Reading a nanobody interface, step by step

The starting design is a nanobody that rests all three binding loops on a tetratricopeptide repeat-containing protein from Selenomonas ruminantium.

Target sequence: MNDSKEVAAYFNRGVCYMQMKSYTNALNDFNVAITINPKFANGYLYYMRGNTYGILGDFDKAIVDHKKALEINPNFEEARRSLQADYENMKMRG

Starting nanobody: QVQLVESGGGLVQAGDSLRVSCAGSGFSFSLSTMGWFRQAPGKEREFVASIIFEDLTDYADSVRGRFTISRDNAESMMYLQMNSLKPEDTAVYYCAASKIPLFGLRRRSDYDYWGQGTQVTVSS

Numbering runs sequentially along each chain, not by an antibody scheme. In CDR1, S30 hydrogen-bonds to target E78 and L31 lies against target Y44. In CDR2, F53 meets target F11, A41 and Y44, while L56 covers target F40. CDR3 lies along helical surface: I100 touches target Q19, L102 touches target N12 and V15, and F103 rests on target A8 while its backbone hydrogen-bonds to target N12.

However plausible they look, all structures and binding effects here are computed predictions, not measurements. Each step edits the nanobody of the baseline, the best design so far.

1. Is the L31N, I52H variant a stronger or weaker binder than the baseline? Prediction: weaker. No reliable pose emerges. In the baseline, L31 lies against target Y44, while I52 in CDR2 has no steady partner. Both replacements are more polar, which may suit this aromatic neighbourhood poorly. The baseline stays.

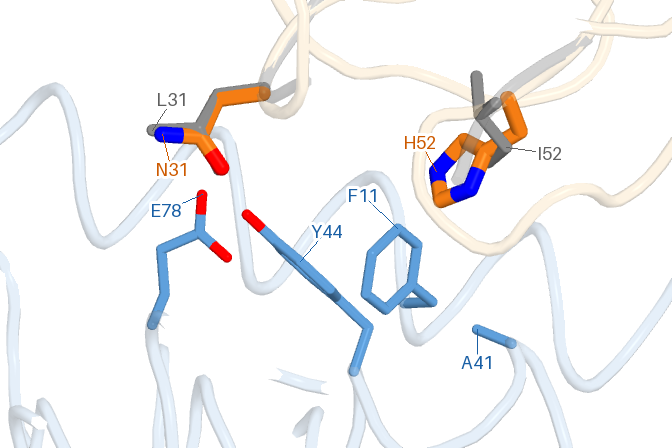
L31N and I52H, laid onto the earlier pose near target F11, A41, Y44 and E78, with old side chains gray, new ones orange and target residues blue. Only one of the repeated predictions is pictured each time, with dashes for its possible hydrogen bonds; some don't hold up in repeat predictions, and the text doesn't count them.

2. How does the L56V, G104F variant stack up against the baseline on binding? Prediction: ahead of it. The shorter V56 only grazes target F40, but F104 reaches target A8, where glycine made no steady contact. Neighbouring F103 also gains packing on target F11, N12 and F40. Extra nonpolar burial by CDR3 is a likely reason, and both edits are kept.

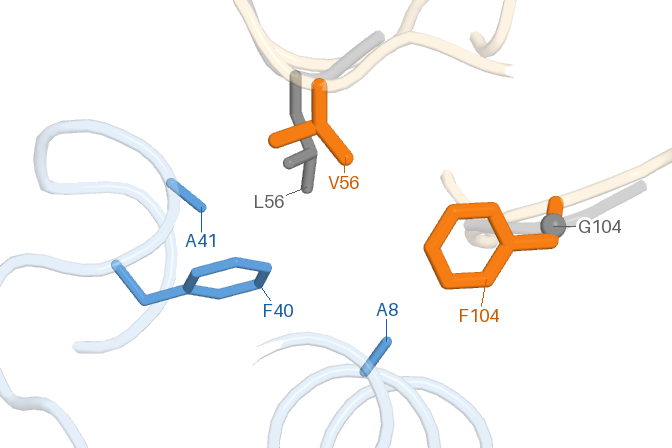
L56V and G104F with target A8, F40 and A41.

3. If P101S and L102F were made, would you call the result a stronger or weaker binder? Prediction: much weaker. The variant has no dependable pose. In the baseline, P101 brushes target F11 and V15, and L102 sits on target N12 and V15. Losing proline may loosen CDR3, or a rigid ring at 102 may crowd the helix. Neither edit is kept.

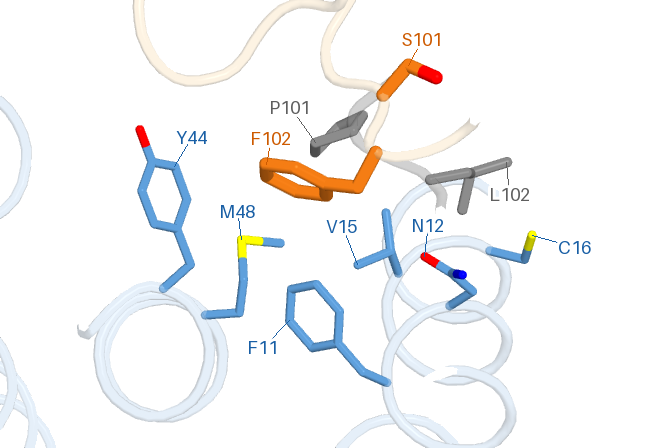
P101S and L102F with target F11, N12, V15 and C16.

4. Does the F53L, F103L variant bind more or less strongly than the baseline? Prediction: less strongly. L53 keeps target Y44 and reaches F76 but loses F11 and A41. L103 trades packing on target N12 for A41, keeping its backbone hydrogen bond. CDR2 gains contacts elsewhere, so the contacts alone do not explain the drop. The baseline holds.

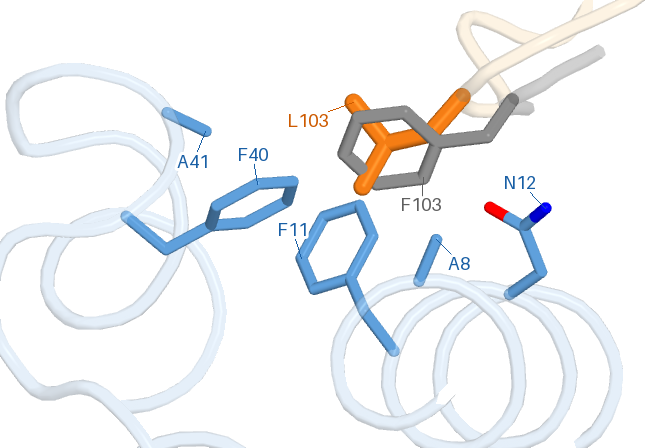
F103L with target A8, F11, N12, F40 and A41.

5. Where does the I100N, P101Y variant stand against the baseline on binding? Prediction: far behind it. No trustworthy pose is found. Asparagine replaces the nonpolar side chain that touches target Q19, and a bulky ring replaces the proline beside target V15. A second loss involving P101 suggests that its constraint on the loop matters, though neither step isolates it. Both edits are dropped.

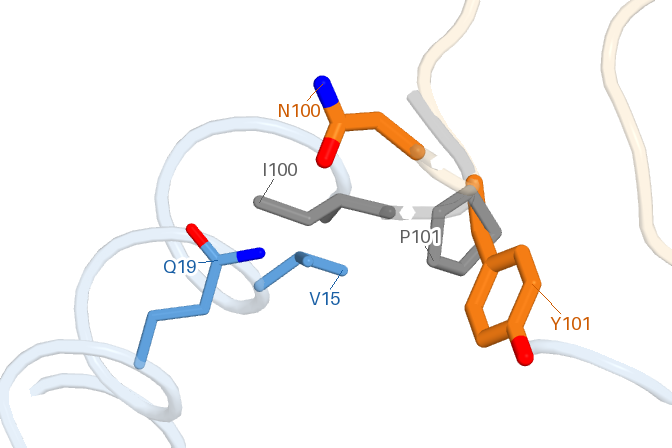
I100N and P101Y with target V15 and Q19.

6. With E54Y and I100F, would you expect a stronger or weaker binder? Prediction: weaker. F100 meets target Q19 just as isoleucine does. In CDR2, a glancing contact from E54 to target N42 gives way to an equally faint one from Y54 to target E78. The rings add bulk without a firm new partner, though the contacts leave the loss unexplained. The baseline stays.

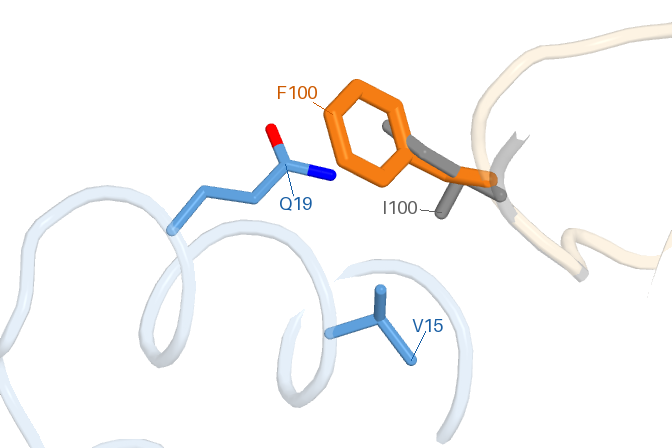
I100F with target V15 and Q19.

7. Is the L31V, F103P variant stronger or weaker than the baseline as a binder? Prediction: much weaker. It finds no convincing pose. Baseline L31 reaches target Y44, Y47 and E78, which valine may be too short to do. F103 covers target A8, F11, N12 and F40; proline offers less surface and has no backbone NH, so it could also disturb the hydrogen bond to target N12. Neither edit survives.

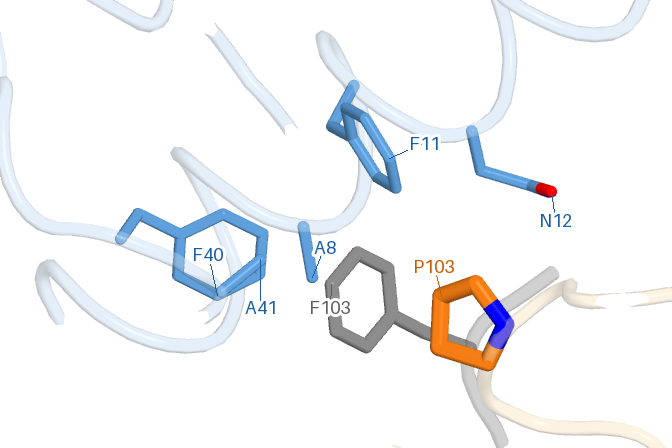
F103P with target A8, F11, N12, F40 and A41.

8. How does the I52F, L102M variant compare with the baseline on binding? Prediction: ahead of it. F52 reaches target Y44, where isoleucine had no steady contact, and the longer, flexible M102 adds target C16 to N12 and V15. F53 gains target N42 and F76, and E54 hydrogen-bonds to target N73. These gains apparently outweigh lost packing of I100 on target Q19 and F103 on target N12. Both edits carry forward.

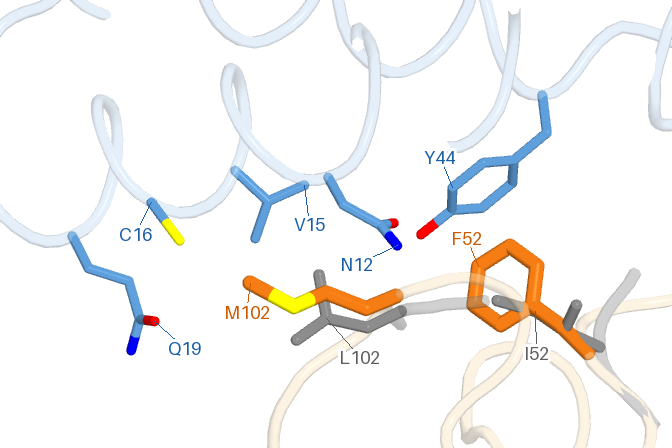
I52F and L102M with target N12, V15, C16 and Y44.

9. If F53Q and F104V were made, would binding be stronger or weaker? Prediction: much weaker. F53 spans target A41, N42, Y44 and F76, whereas Q53 keeps only A41. F104 covers target S4 and A8, whereas V104 merely skims A8. E54 also loses its bond to target N73. Both rings probably supply packing that the replacements cannot match, and both stay.

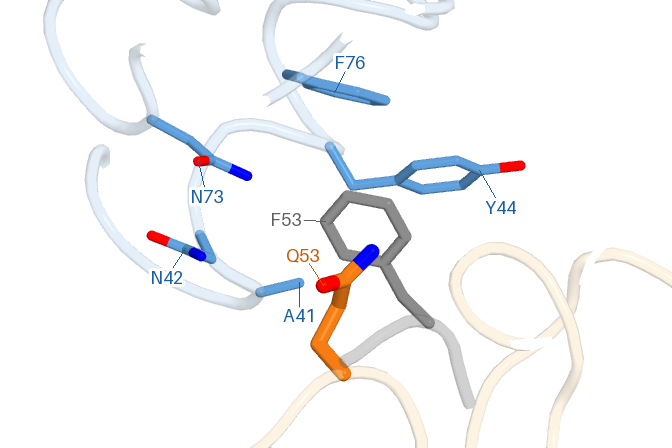
F53Q with target A41, N42, Y44 and F76.

10. How does the E54L, D55Y variant measure up to the baseline on binding? Prediction: far behind it. Leucine's side chain cannot form the hydrogen bonds that E54 makes to target N42 and N73. Y55 bonds to and leans on target N42, unlike D55, but F53 loses that residue. The new contact seems a poor substitute for bridging the target's loops. The baseline holds.

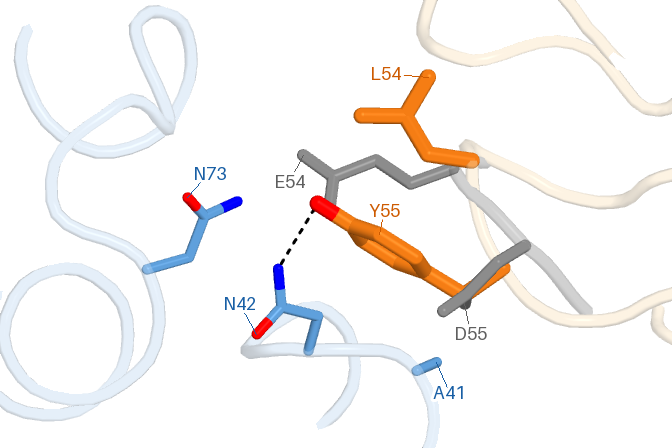
E54L and D55Y with target A41, N42 and N73.

11. Given L31Y and F103M, would you call the result a stronger or weaker binder? Prediction: much stronger. Y31 touches target Y44 as well as E78, where the baseline's leucine meets only E78. M103 gives up target A41 and L45 but keeps A8, F11, F40 and the backbone bond to N12. F52 gains target F11. Flexible methionine may let the neighbouring rings settle better, but the credit is shared. Both edits are kept.

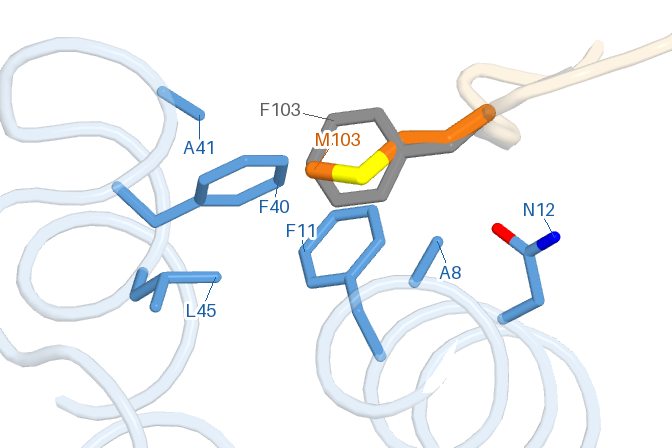
F103M with target A8, F11, N12, F40, A41 and L45.

12. Is the F52Y, E54Q variant a stronger or weaker binder than the baseline? Prediction: much weaker. Y52 still lies on target F11 and Y44, and Q54 still bonds to target N42 and N73, so the contacts offer no explanation. Burying a hydroxyl or removing a charge could be costly. Neither edit is kept.

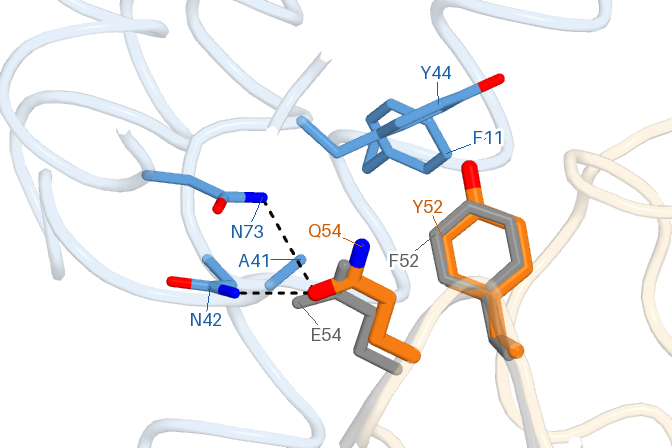
F52Y and E54Q with target F11, N42, Y44 and N73.

13. How does the E54Q, M102L variant stack up against the baseline on binding? Prediction: roughly level. Q54 preserves the bonds to target N42 and N73, and L102 holds target N12 and V15 while losing C16. The charge at 54 looks dispensable, which points to the hydroxyl of Y52 as the likelier problem in step 12. The baseline stays.

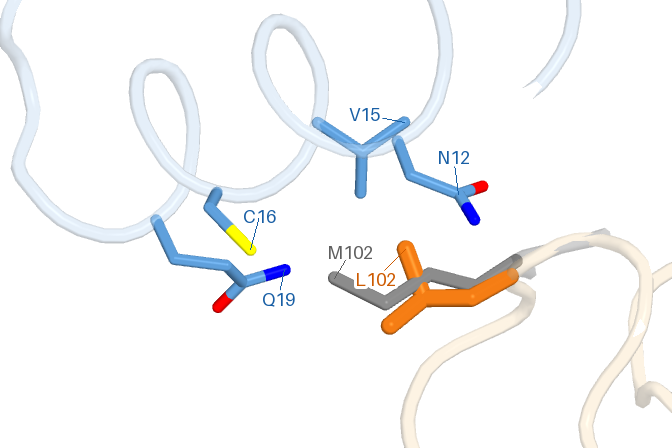
M102L with target N12, V15, C16 and Q19.

14. If F52W and M102Q were made, would you expect stronger or weaker binding? Prediction: much weaker. No credible pose results. Tryptophan may be too large for the space F52 fills against target F11 and Y44, and glutamine puts a polar amide where M102 covers target V15 and C16. Either could be responsible, and both are dropped.

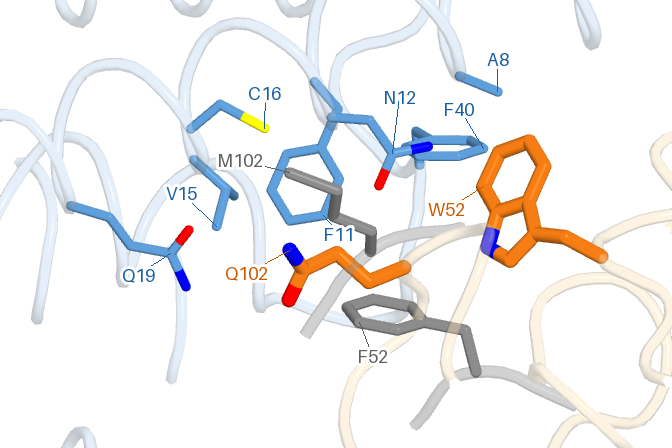
F52W and M102Q with target F11, N12, V15 and C16.

15. Does the F29W, S32V variant bind more or less strongly than the baseline? Prediction: more strongly. In CDR1, V32 brings a small nonpolar side chain against target Y44, where serine had no steady contact, although Y31 loses target E78. Neither ring at 29 touches the target consistently, so any effect of W29 is probably indirect. Both edits join the baseline.

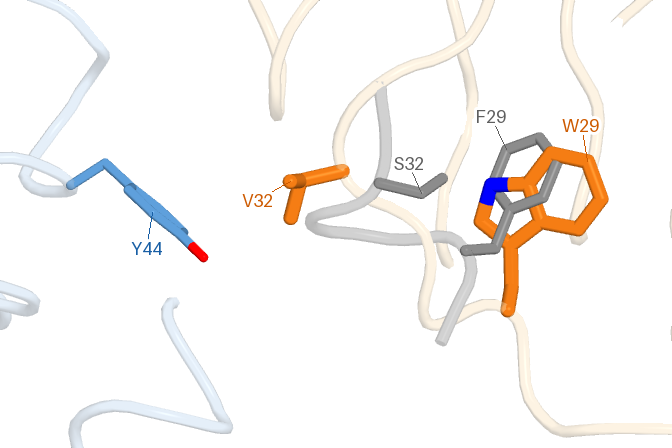
F29W and S32V with target Y44.

16. Where does the F52M, F53S variant stand against the baseline on binding? Prediction: behind it. M52 keeps target F11 and Y44, but S53 touches only target A41, giving up N42, Y44 and F76. V32 leaves target Y44, and E54 loses its hydrogen bonds. New hydrogen bonds from CDR1 to target E78 and Y44 apparently cannot make up for this. The baseline holds.

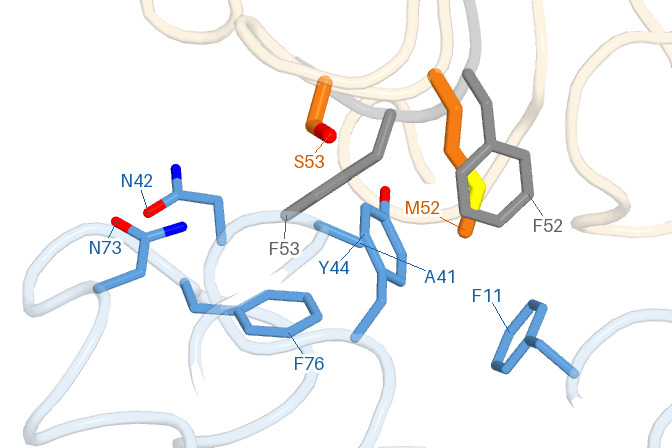
F52M and F53S with target F11, A41, N42, Y44 and F76.

17. With V56L and M102L, would you call the result a stronger or weaker binder? Prediction: neither; comparable to before. L56 keeps target F40 but loses A41, and L102 again loses target C16. Elsewhere, small gains such as I100 on target Q19 accompany the loss of F104 on target K5. Both positions seem to accept either aliphatic side chain. The baseline stays.

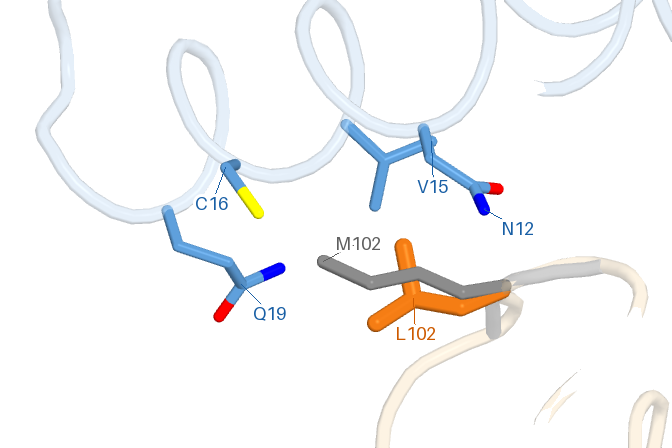
M102L with target N12, V15, C16 and Q19.

18. Is the D55E, F104L variant stronger or weaker than the baseline as a binder? Prediction: weaker. E55 packs against and hydrogen-bonds to the target's A41–N42 loop backbone, which D55 hardly reaches. L104 keeps target K5 and A8 but loses S4. The smaller cover on this helix may cost more than the new bonds return. Neither edit is kept.

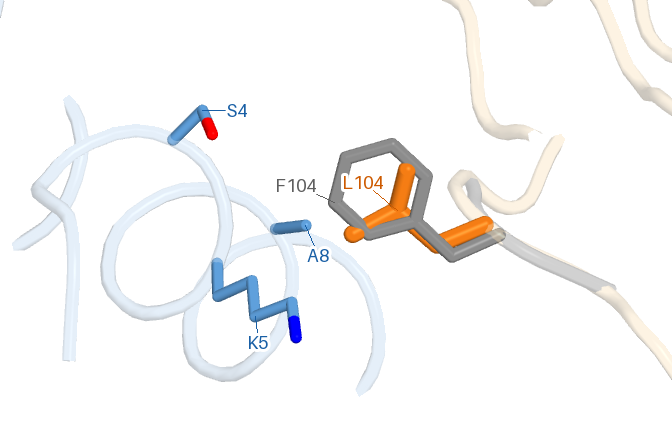
F104L with target S4, K5 and A8.

19. How does the D55Y, F104Y variant compare with the baseline on binding? Prediction: far behind it. Y55 engages target N42, while E54 loses its bonds to target N42 and N73. Y104 loses target S4, and Y31 replaces V32 against target Y44. Together with step 10, this suggests that a ring at 55 unsettles CDR2, though Y104 may contribute. The baseline holds.

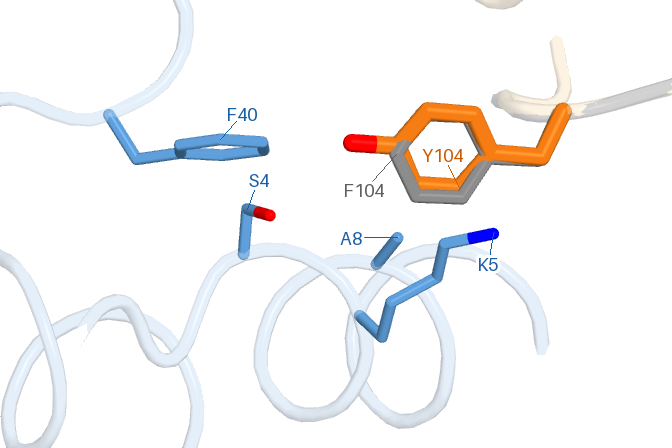
F104Y with target S4, K5, A8 and F40.

The best design comes from step 15 and carries F29W, L31Y, S32V, I52F, L56V, L102M, F103M and G104F. It is predicted to bind much more strongly than the start, with a confidently modelled interface.

Final nanobody: QVQLVESGGGLVQAGDSLRVSCAGSGFSWSYVTMGWFRQAPGKEREFVASIFFEDVTDYADSVRGRFTISRDNAESMMYLQMNSLKPEDTAVYYCAASKIPMMFLRRRSDYDYWGQGTQVTVSS

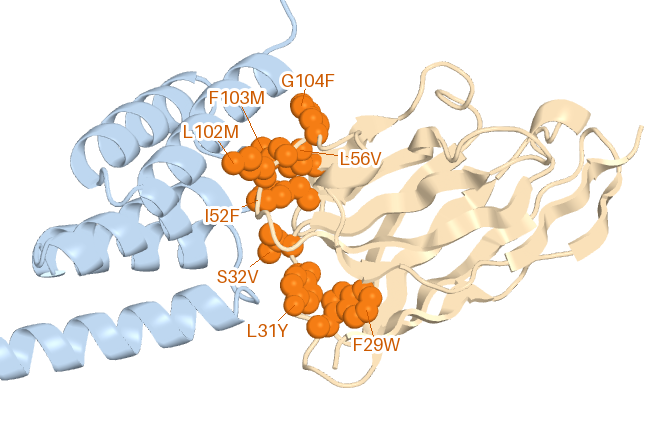
The final complex, with the target pale blue, the nanobody pale orange and side chains that differ from the start as orange spheres.

The predictions favor nonpolar cover over two neighbouring areas of this target. Along the helix from target S4 to C16, they favor phenylalanine at binder position 104, methionine at 103 with its backbone bond to target N12, methionine or leucine at 102, and proline at 101. Around target Y44, they favor phenylalanine at binder positions 52 and 53 and valine at 32. Y31 arrives with the largest gain but has no steady contact in the final model.

Beside these areas, the predictions favor glutamate or glutamine at binder position 54 to bridge target N42 and N73, aspartate left at 55, and valine or leucine at 56 against target F40. They disfavor polar or oversized groups at 52, smaller side chains at 53 and 104, tyrosine at 55, proline at 103 and replacing P101. Because the edits come in pairs, these preferences for single positions remain inferences.